# Side-chain replacements in a nanobody against a PqqD family protein

The target is a PqqD family protein from Actinomycetota: MSTPTTLDWPAAVAKYHDGADVDTLPGGAKITVSGADDERIYVKHRLWSASLQRVNLEKAVGMVAAGSMSKVATEFIDQYRTVIADERPTVAATVLKDLGYLV

The starting nanobody, numbered sequentially along its chain: QVQLVESGGALVQPGGSLRLSCAASGFTRRPVVMRWYRQAPGKEREWVAGISLSSGLTSYEDSVEGRFTISRDDARNTVYLQMNSLKPEDTAVYYCAAVVQISEFSDSIYWGQGTQVTVSS

Predicted starting complex, target first:
């Protein structure tokens, strides 16, 4: 079964436009994707809110497809934190796993 | 108390080299990543390089790749930025940053005071 090689942003927006609860990677508390637009996915948690930039997520998916970042979410988090200077690598991994790009 | 102290900034000619150091102390949680940023006058601070303290993975902003090298000396709790083939556009205050994972979903970033690098003939 082939894995998508590029991030399908229109599909991500369609999935998240009206909001979605997304499971956390270790299980337990959920995060809420509160919306998405052409540039960002918006995320809420009871303690914070944030957004994930399309350009960062597209870069990460491209690197996973190229084999320079791991498809395994726990390894991905460390690599994302290092390669893409983002404050919430676990949120990025959670969203990308929900979209089917990580395992 | 957490402290990051940068050193090594200087005035150099184009084509020259410098090595910046960042000494870390006082962390109760070990950082997961160390990064270098820079800020030129009138510009936003920009990321330059990073190193994972767990895996050793390094990464670089495109304009410095091949010229700059980030490295770590675990015994001294110090991170370095070796800067070769320096250009005038590398002129900036260089900041060390330490990334600490504070929760499942959140990192905190600690900053040094900065060290000035000036590349000019």
């Amino acid at each position: 079964m082939s894995t998508p090689t590029t991030l399908d942003w229109p599909a991500a927006v369609a999935k998240y436009h009206d909001g979605a609860d997304v499971d956390t990677l270790p299980g337990g508390a959920k995060i809420t994707v509160s919306g998405a637009d052409d540039e960002r996915i918006y995320v809420k948690h009871r303690l914070w809110s944030a957004s994930l930039q399309r350009v960062n997520l597209e870069k990460a998916v491209g690197m996973v497809a190229a084999g320079s970042m791991s498809k395994v979410a726990t390894e991905f988090i460390d690599q994302y934190r290092t390669v893409i200077a983002d404050e919430r690598p676990t949120v990025a991994a959670t969203v990308l796993k929900d979209l089917g790009y990580l395992v | 108390q957490v402290q990051l102290v940068e050193s090594g900034g200087a005035l150099v000619q184009p084509g020259g080299s410098l090595r910046l150091s960042c000494a870390a102390s006082g962390f109760t949680r070990r950082p997961v990543v160390m990064r270098w940023y820079r800020q030129a006058p009138g510009k936003e601070r920009e990321w330059v390089a990073g190193i994972s303290l767990s895996s050793g993975l390094t990464s670089y902003e495109d304009s410095v790749e091949g010229r700059f090298t980030i490295s770590r000396d675990d015994a001294r709790n110090t991170v370095y930025l070796q800067m070769n083939s320096l250009k005038p556009e590398d002129t900036a205050v260089y900041y060390c940053a330490a990334v600490v994972q504070i929760s499942e979903f959140s990192d905190s970033i600690y900053w040094g005071q900065g060290t000035q690098v000036t590349v000019s003939s």

All structures here are computational predictions, and every outcome is computed from the modelled interface rather than measured.

1. What does S54R do in the nanobody's CDR2 loop? Predicted binding is about the same, and the parent sequence, the best design so far, stays as it is. Ser54 hydrogen-bonds to the target's Asp78, whereas arginine gives up that bond and sits near the like charge of target Arg81. A backbone hydrogen bond between binder Asp107 and target Glu87 also disappears. The contacts don't explain why these changes cost so little.

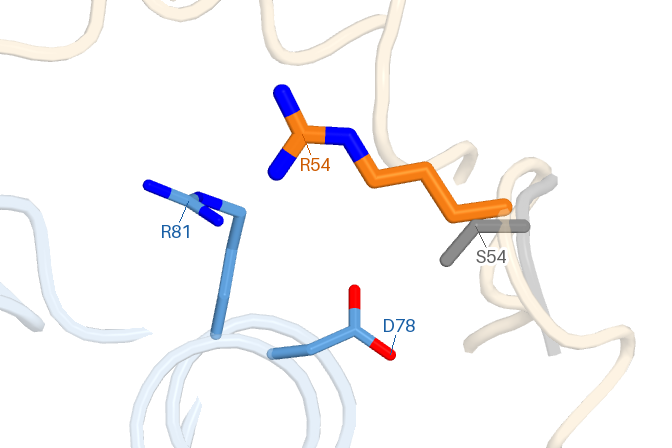
S54R beside target Asp78 and Arg81, with the old side chain in gray, the new one in orange and the target's residues in blue. In every panel, a dashed line is a polar contact in that particular model; the text counts only contacts that most of the models share.

2. How does D107L fare in CDR3? This variant is predicted to bind far worse. Asp107 forms a salt bridge with the target's Arg81, rests against its Glu87 and Pro89, and shares a backbone hydrogen bond with Glu87. With leucine, the nanobody cannot be placed reliably on the target, probably because a hydrocarbon side chain offers Arg81 no charge to pair with.

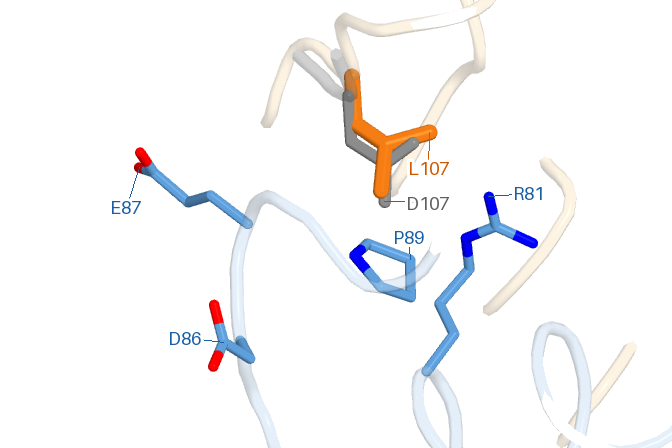
D107L laid onto the parent's pose, with target Arg81, Glu87 and Pro89.

3. What about F105I, in the same loop? The replacement is computed to be roughly neutral and is not kept. Phe105 nestles among target Thr24, Ile31, His45, Trp48, Thr90 and Val91. Isoleucine loses Ile31, Val91 and a backbone hydrogen bond to target Arg88, and binder Asp107 loses its bond to target Glu87. The remaining packing appears to be enough.

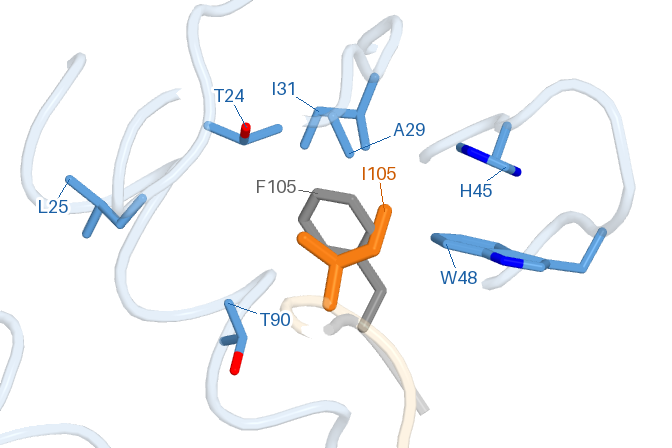
F105I among target Thr24, Ile31, His45, Trp48 and Thr90.

4. What happens with D107R? Predicted binding is far weaker. The acid that pairs with the target's Arg81 becomes a positive side chain, and no dependable model of the complex emerges. Repulsion may contribute, but leucine also fares badly here, so the lost salt bridge is the simpler inference.

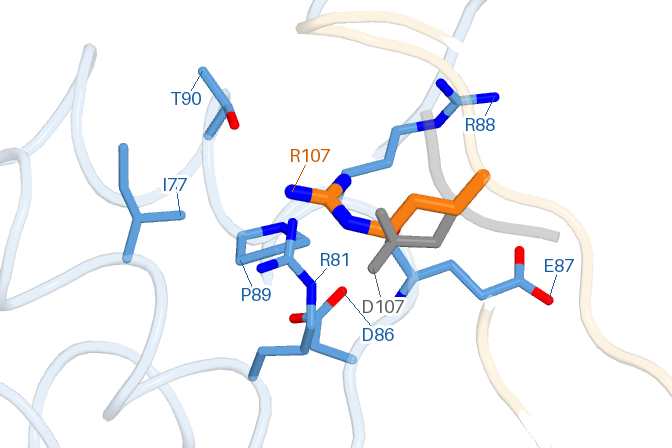
D107R laid onto the parent's pose, near target Arg81, Glu87 and Pro89.

5. How do E104K, S106T and D107R behave together in CDR3? The combination is computed to be highly unfavorable. In the parent sequence, the Glu104 backbone hydrogen-bonds to target Thr90, Ser106 bonds to target Arg88, and Asp107 pairs with target Arg81. The variant's placement is uncertain. D107R alone does comparable harm, so this round says little about the other two replacements.

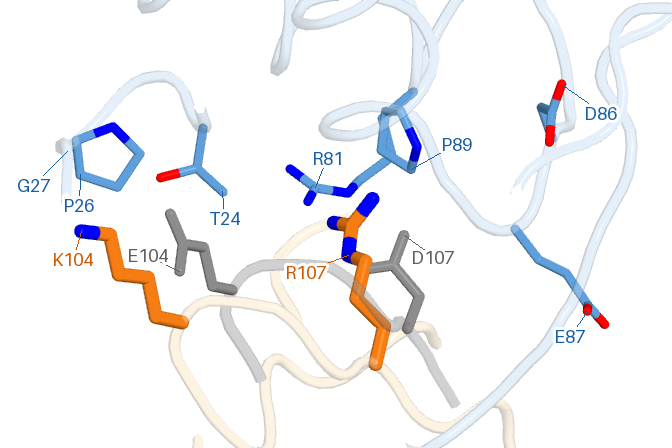
D107R and E104K laid onto the parent's pose, with target Thr24, Pro26, Arg81 and Glu87.

6. What is the effect of F105M? Predicted binding is essentially unchanged, and phenylalanine stays. Methionine keeps the backbone bond to target Arg88 and all of the ring's packing partners except target His45. Taken with isoleucine, it suggests that this largely nonpolar pocket accepts a sizeable hydrophobic side chain, aromatic or not.

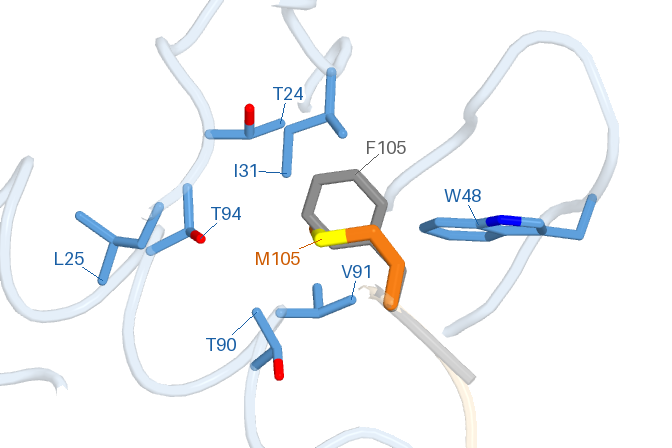
F105M among target Thr24, Ile31, Trp48, Thr90 and Val91.

7. What comes of V33T in CDR1 with I51S and S52V in CDR2? The trio is predicted to bind far worse. Beforehand, Val33 lies against target Arg81, Ile51 just grazes target Thr82, and Ser52 hydrogen-bonds to target Asp78. Afterward, the complex cannot be modelled with confidence. Valine has no hydroxyl to offer Asp78, which may matter, but no single replacement can be blamed.

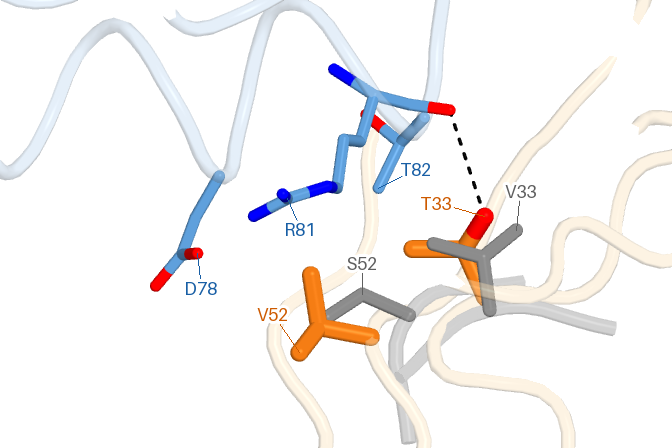
V33T and S52V with target Asp78, Arg81 and Thr82.

8. How does E104N compare with the parent sequence? Its predicted binding is weaker. Both residues hydrogen-bond to target Thr90 through their backbone. The bond between binder Asp107 and target Glu87 is lost, but it also vanishes in rounds 1 and 3 without a penalty, so the contacts leave this decline unexplained.

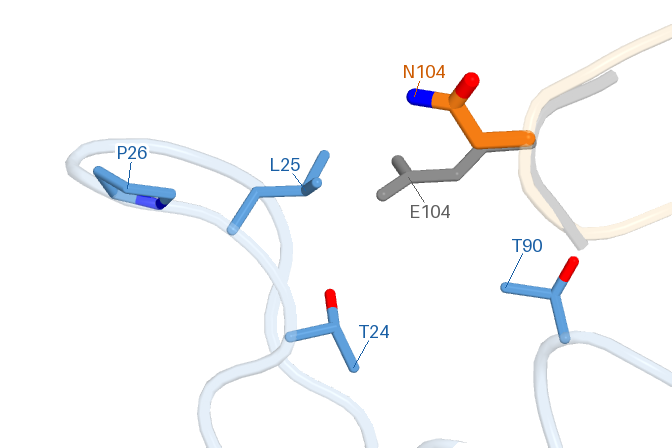
E104N near target Thr24, Pro26 and Thr90.

9. What does S52R do in CDR2? The nanobody is predicted to bind far worse. Ser52 offers a small hydroxyl to the target's Asp78. Arginine could in principle pair with that acid, yet the variant settles into no convincing position on the target. A likely reading is that the site lacks room for such a long side chain, whatever its charge.

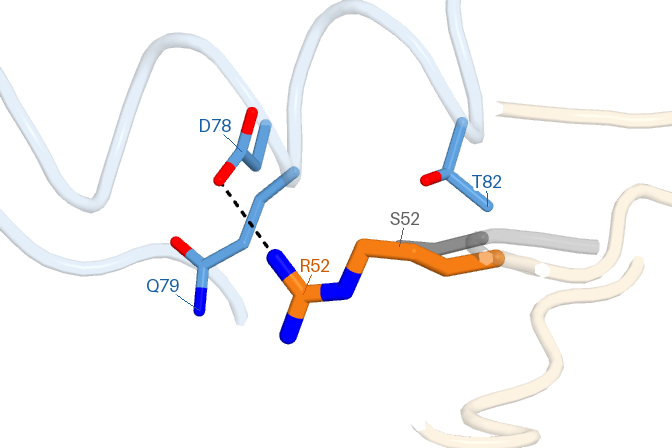
S52R beside target Asp78, Gln79 and Thr82.

10. What do S52N, F105Y and D107F do as a set? Together they are computed to be strongly unfavorable. They alter the serine that bonds to target Asp78, the ring beside target Trp48 and the acid paired with target Arg81, leaving no trustworthy bound arrangement. Losing that acid is a plausible cause given rounds 2 and 4, though none of these replacements is tested alone.

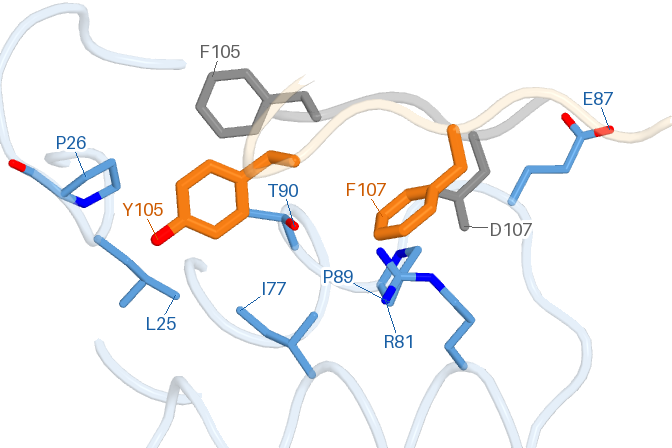
F105Y and D107F laid onto the parent's pose, with target Pro26, Arg81, Pro89 and Thr90.

11. And E104V, in CDR3? This one is computed to be about neutral, so Glu104 remains. The backbone bond to target Thr90 persists, and the binder's framework residue Trp47 gains contact with target Val83. A negative charge seems unnecessary at 104, which makes charge loss alone a poor explanation for the asparagine result.

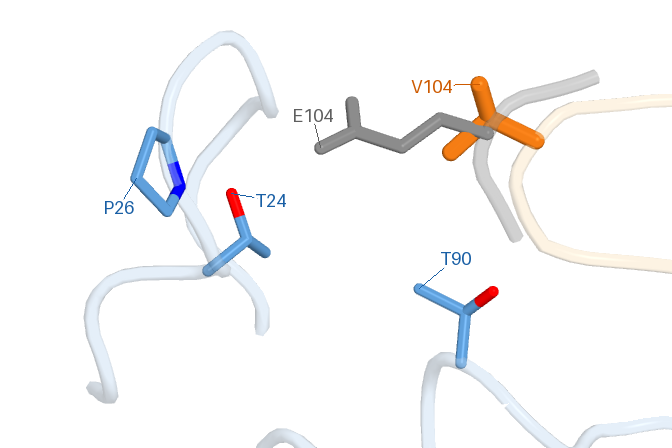
E104V near target Thr24, Pro26 and Thr90.

12. How does V32D fare in CDR1? Predicted binding is stronger, and the variant becomes the parent sequence. Val32 rests against target Arg81, while aspartate only brushes that residue and target Asp78. Elsewhere, binder Leu57 picks up target Val83, and binder Asp107 loses its backbone bond to target Glu87. An extra negative charge near Arg81 may help, but no new salt bridge appears, so the reason is uncertain.

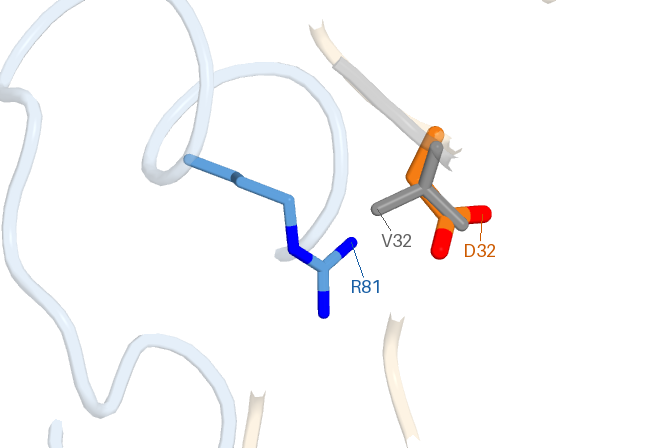
V32D beside target Arg81.

13. What about V33I, one position along? It is computed to be highly unfavorable. In the new parent sequence, Val33 fits against the target's Arg81 and Thr82. Isoleucine is just one carbon larger and similarly hydrophobic, yet the complex can no longer be modelled reliably. The fit may depend on exact shape, though the contacts don't account for so large a drop.

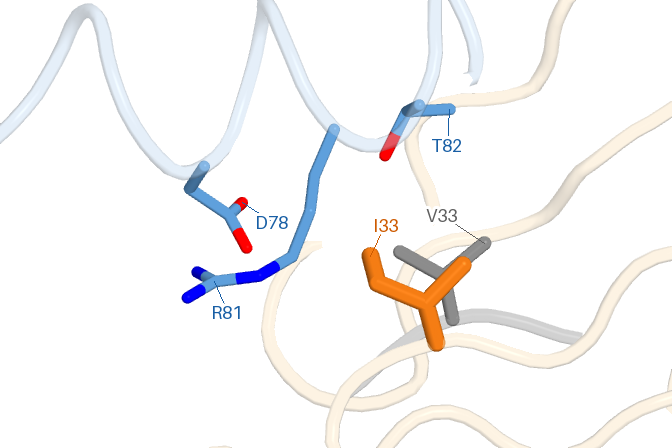
V33I with target Asp78, Arg81 and Thr82.

14. What does S52R do now that Asp32 is in place? Again, predicted binding is far weaker. Here Ser52 both hydrogen-bonds to target Asp78 and lies against target Thr82, and arginine leaves the nanobody without a credible placement. Seeing the same result in two backgrounds supports the idea that this position needs something compact.

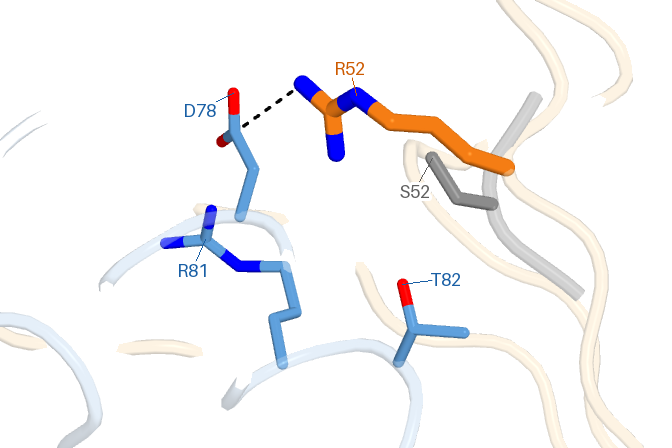
S52R with target Asp78, Arg81 and Thr82.

15. What happens with V33Y? The variant is predicted to bind worse. Tyrosine keeps valine's contacts with target Arg81 and Thr82 and reaches target Asp78 with a hydrogen bond, but binder Ser52 loses its own bond to that acid. Binder Arg35 and Trp47 also trade target Ala85 for other nearby partners. The ring seems to rearrange a working network, so its new bond brings no net gain. Since it does less harm than isoleucine, size alone cannot explain this position.

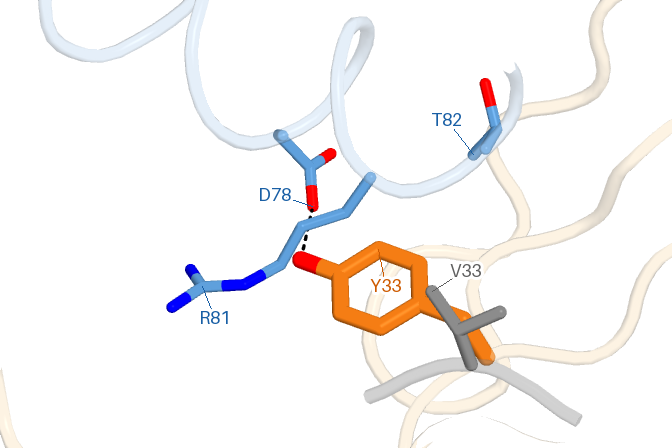
V33Y with target Asp78, Arg81 and Thr82.

16. What is the effect of D107E? It is computed to be favorable and joins V32D in the parent sequence. Glutamate preserves the salt bridge to target Arg81 and the contact with target Pro89, and its longer chain also lies against Arg81. Binder Glu104 gains target Pro26, while binder Leu57 and Val99 lose touch with target Val83 and Arg81, respectively. Set beside leucine and arginine, this points to negative charge as the key property at 107.

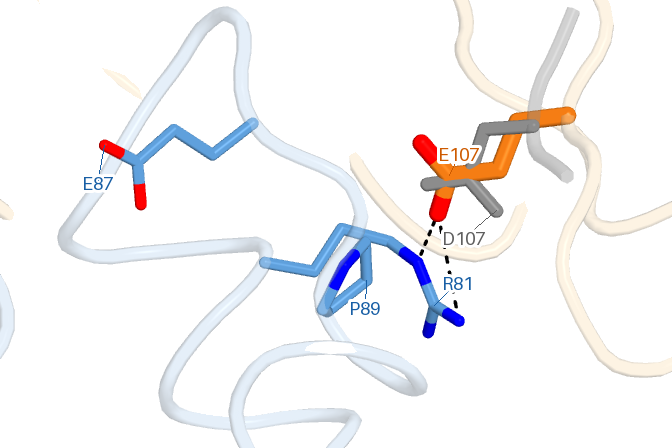
D107E with target Arg81, Glu87 and Pro89.

17. How does Q101W fare in CDR3? Predicted binding is far weaker. Gln101 hydrogen-bonds to the target's Arg81 in the parent sequence, and with tryptophan no reliable complex emerges. The bulky ring lacks glutamine's oxygen for accepting a bond from arginine, and it may also crowd a residue that several binder side chains already surround.

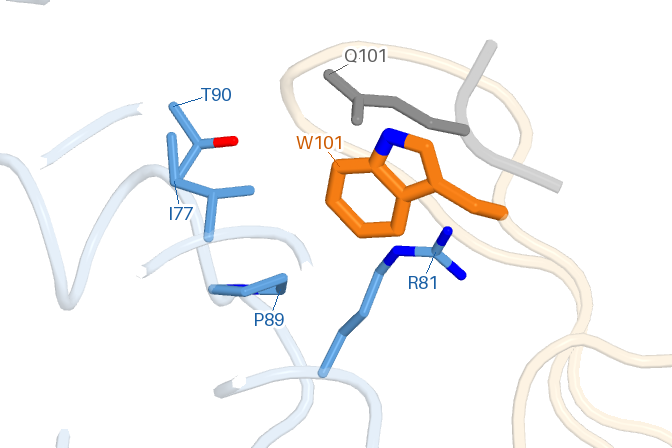
Q101W near target Ile77, Arg81, Pro89 and Thr90.

18. What comes of L57F in CDR2 with S106L and E107D in CDR3? This combination is predicted to bind far better, and all three are kept. Phe57 covers target Gln79 and Thr82, as leucine does. Where Ser106 hardly reaches target Arg88, Leu106 lies against both it and target Glu87, plausibly using the nonpolar stems of those charged residues. The restored Asp107 keeps the salt bridge and regains its backbone bond to Glu87. Binder Arg35 and Trp47 leave target Ala85 and bond to the backbones of target Ile84 and Thr82, respectively. No replacement can take sole credit, and since round 16 favors glutamate, the preferred acid may depend on its neighbors.

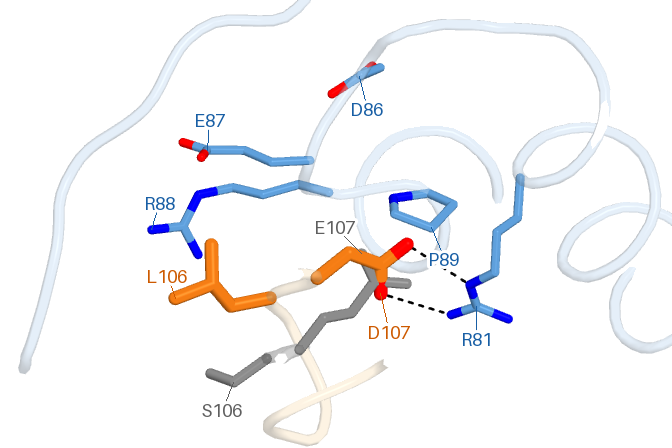
E107D and S106L with target Arg81, Glu87, Arg88 and Pro89.

The best design overall carries V32D, L57F and S106L, with position 107 back at aspartate, and is predicted to bind far better than the starting nanobody.

Its sequence: QVQLVESGGALVQPGGSLRLSCAASGFTRRPDVMRWYRQAPGKEREWVAGISLSSGFTSYEDSVEGRFTISRDDARNTVYLQMNSLKPEDTAVYYCAAVVQISEFLDSIYWGQGTQVTVSS

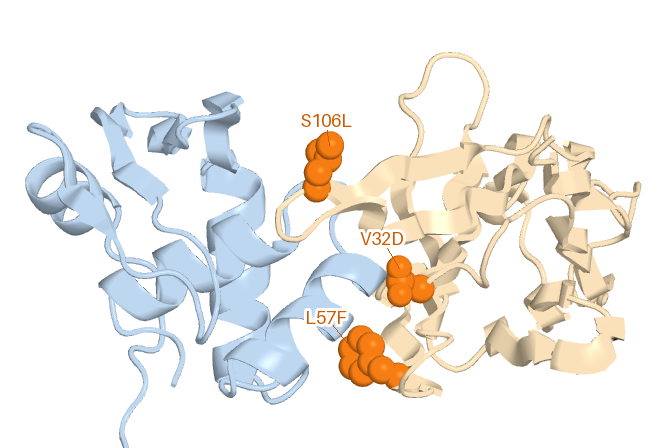
The whole final complex, with the target in pale blue, the binder in pale orange and the side chains that differ from the start as orange spheres.

So what does this target want from a binder? The predictions favor an acid at binder position 107 to pair with target Arg81, with Val33 and the polar Gln101 close around the same arginine. They favor a small hydrogen-bonding residue at 52, facing target Asp78, and a sizeable hydrophobic one at 105 in the pocket by target Trp48, where phenylalanine, methionine and isoleucine serve about equally. Aspartate is preferred to valine at 32, and Phe57 and Leu106 are favored as a set with Asp107. Positions 54 and 104 look more forgiving, although asparagine at 104 is computed to be unfavorable. The replacements to avoid, by these predictions, are nonpolar or positive side chains at 107, arginine at 52, isoleucine or tyrosine at 33, and tryptophan at 101.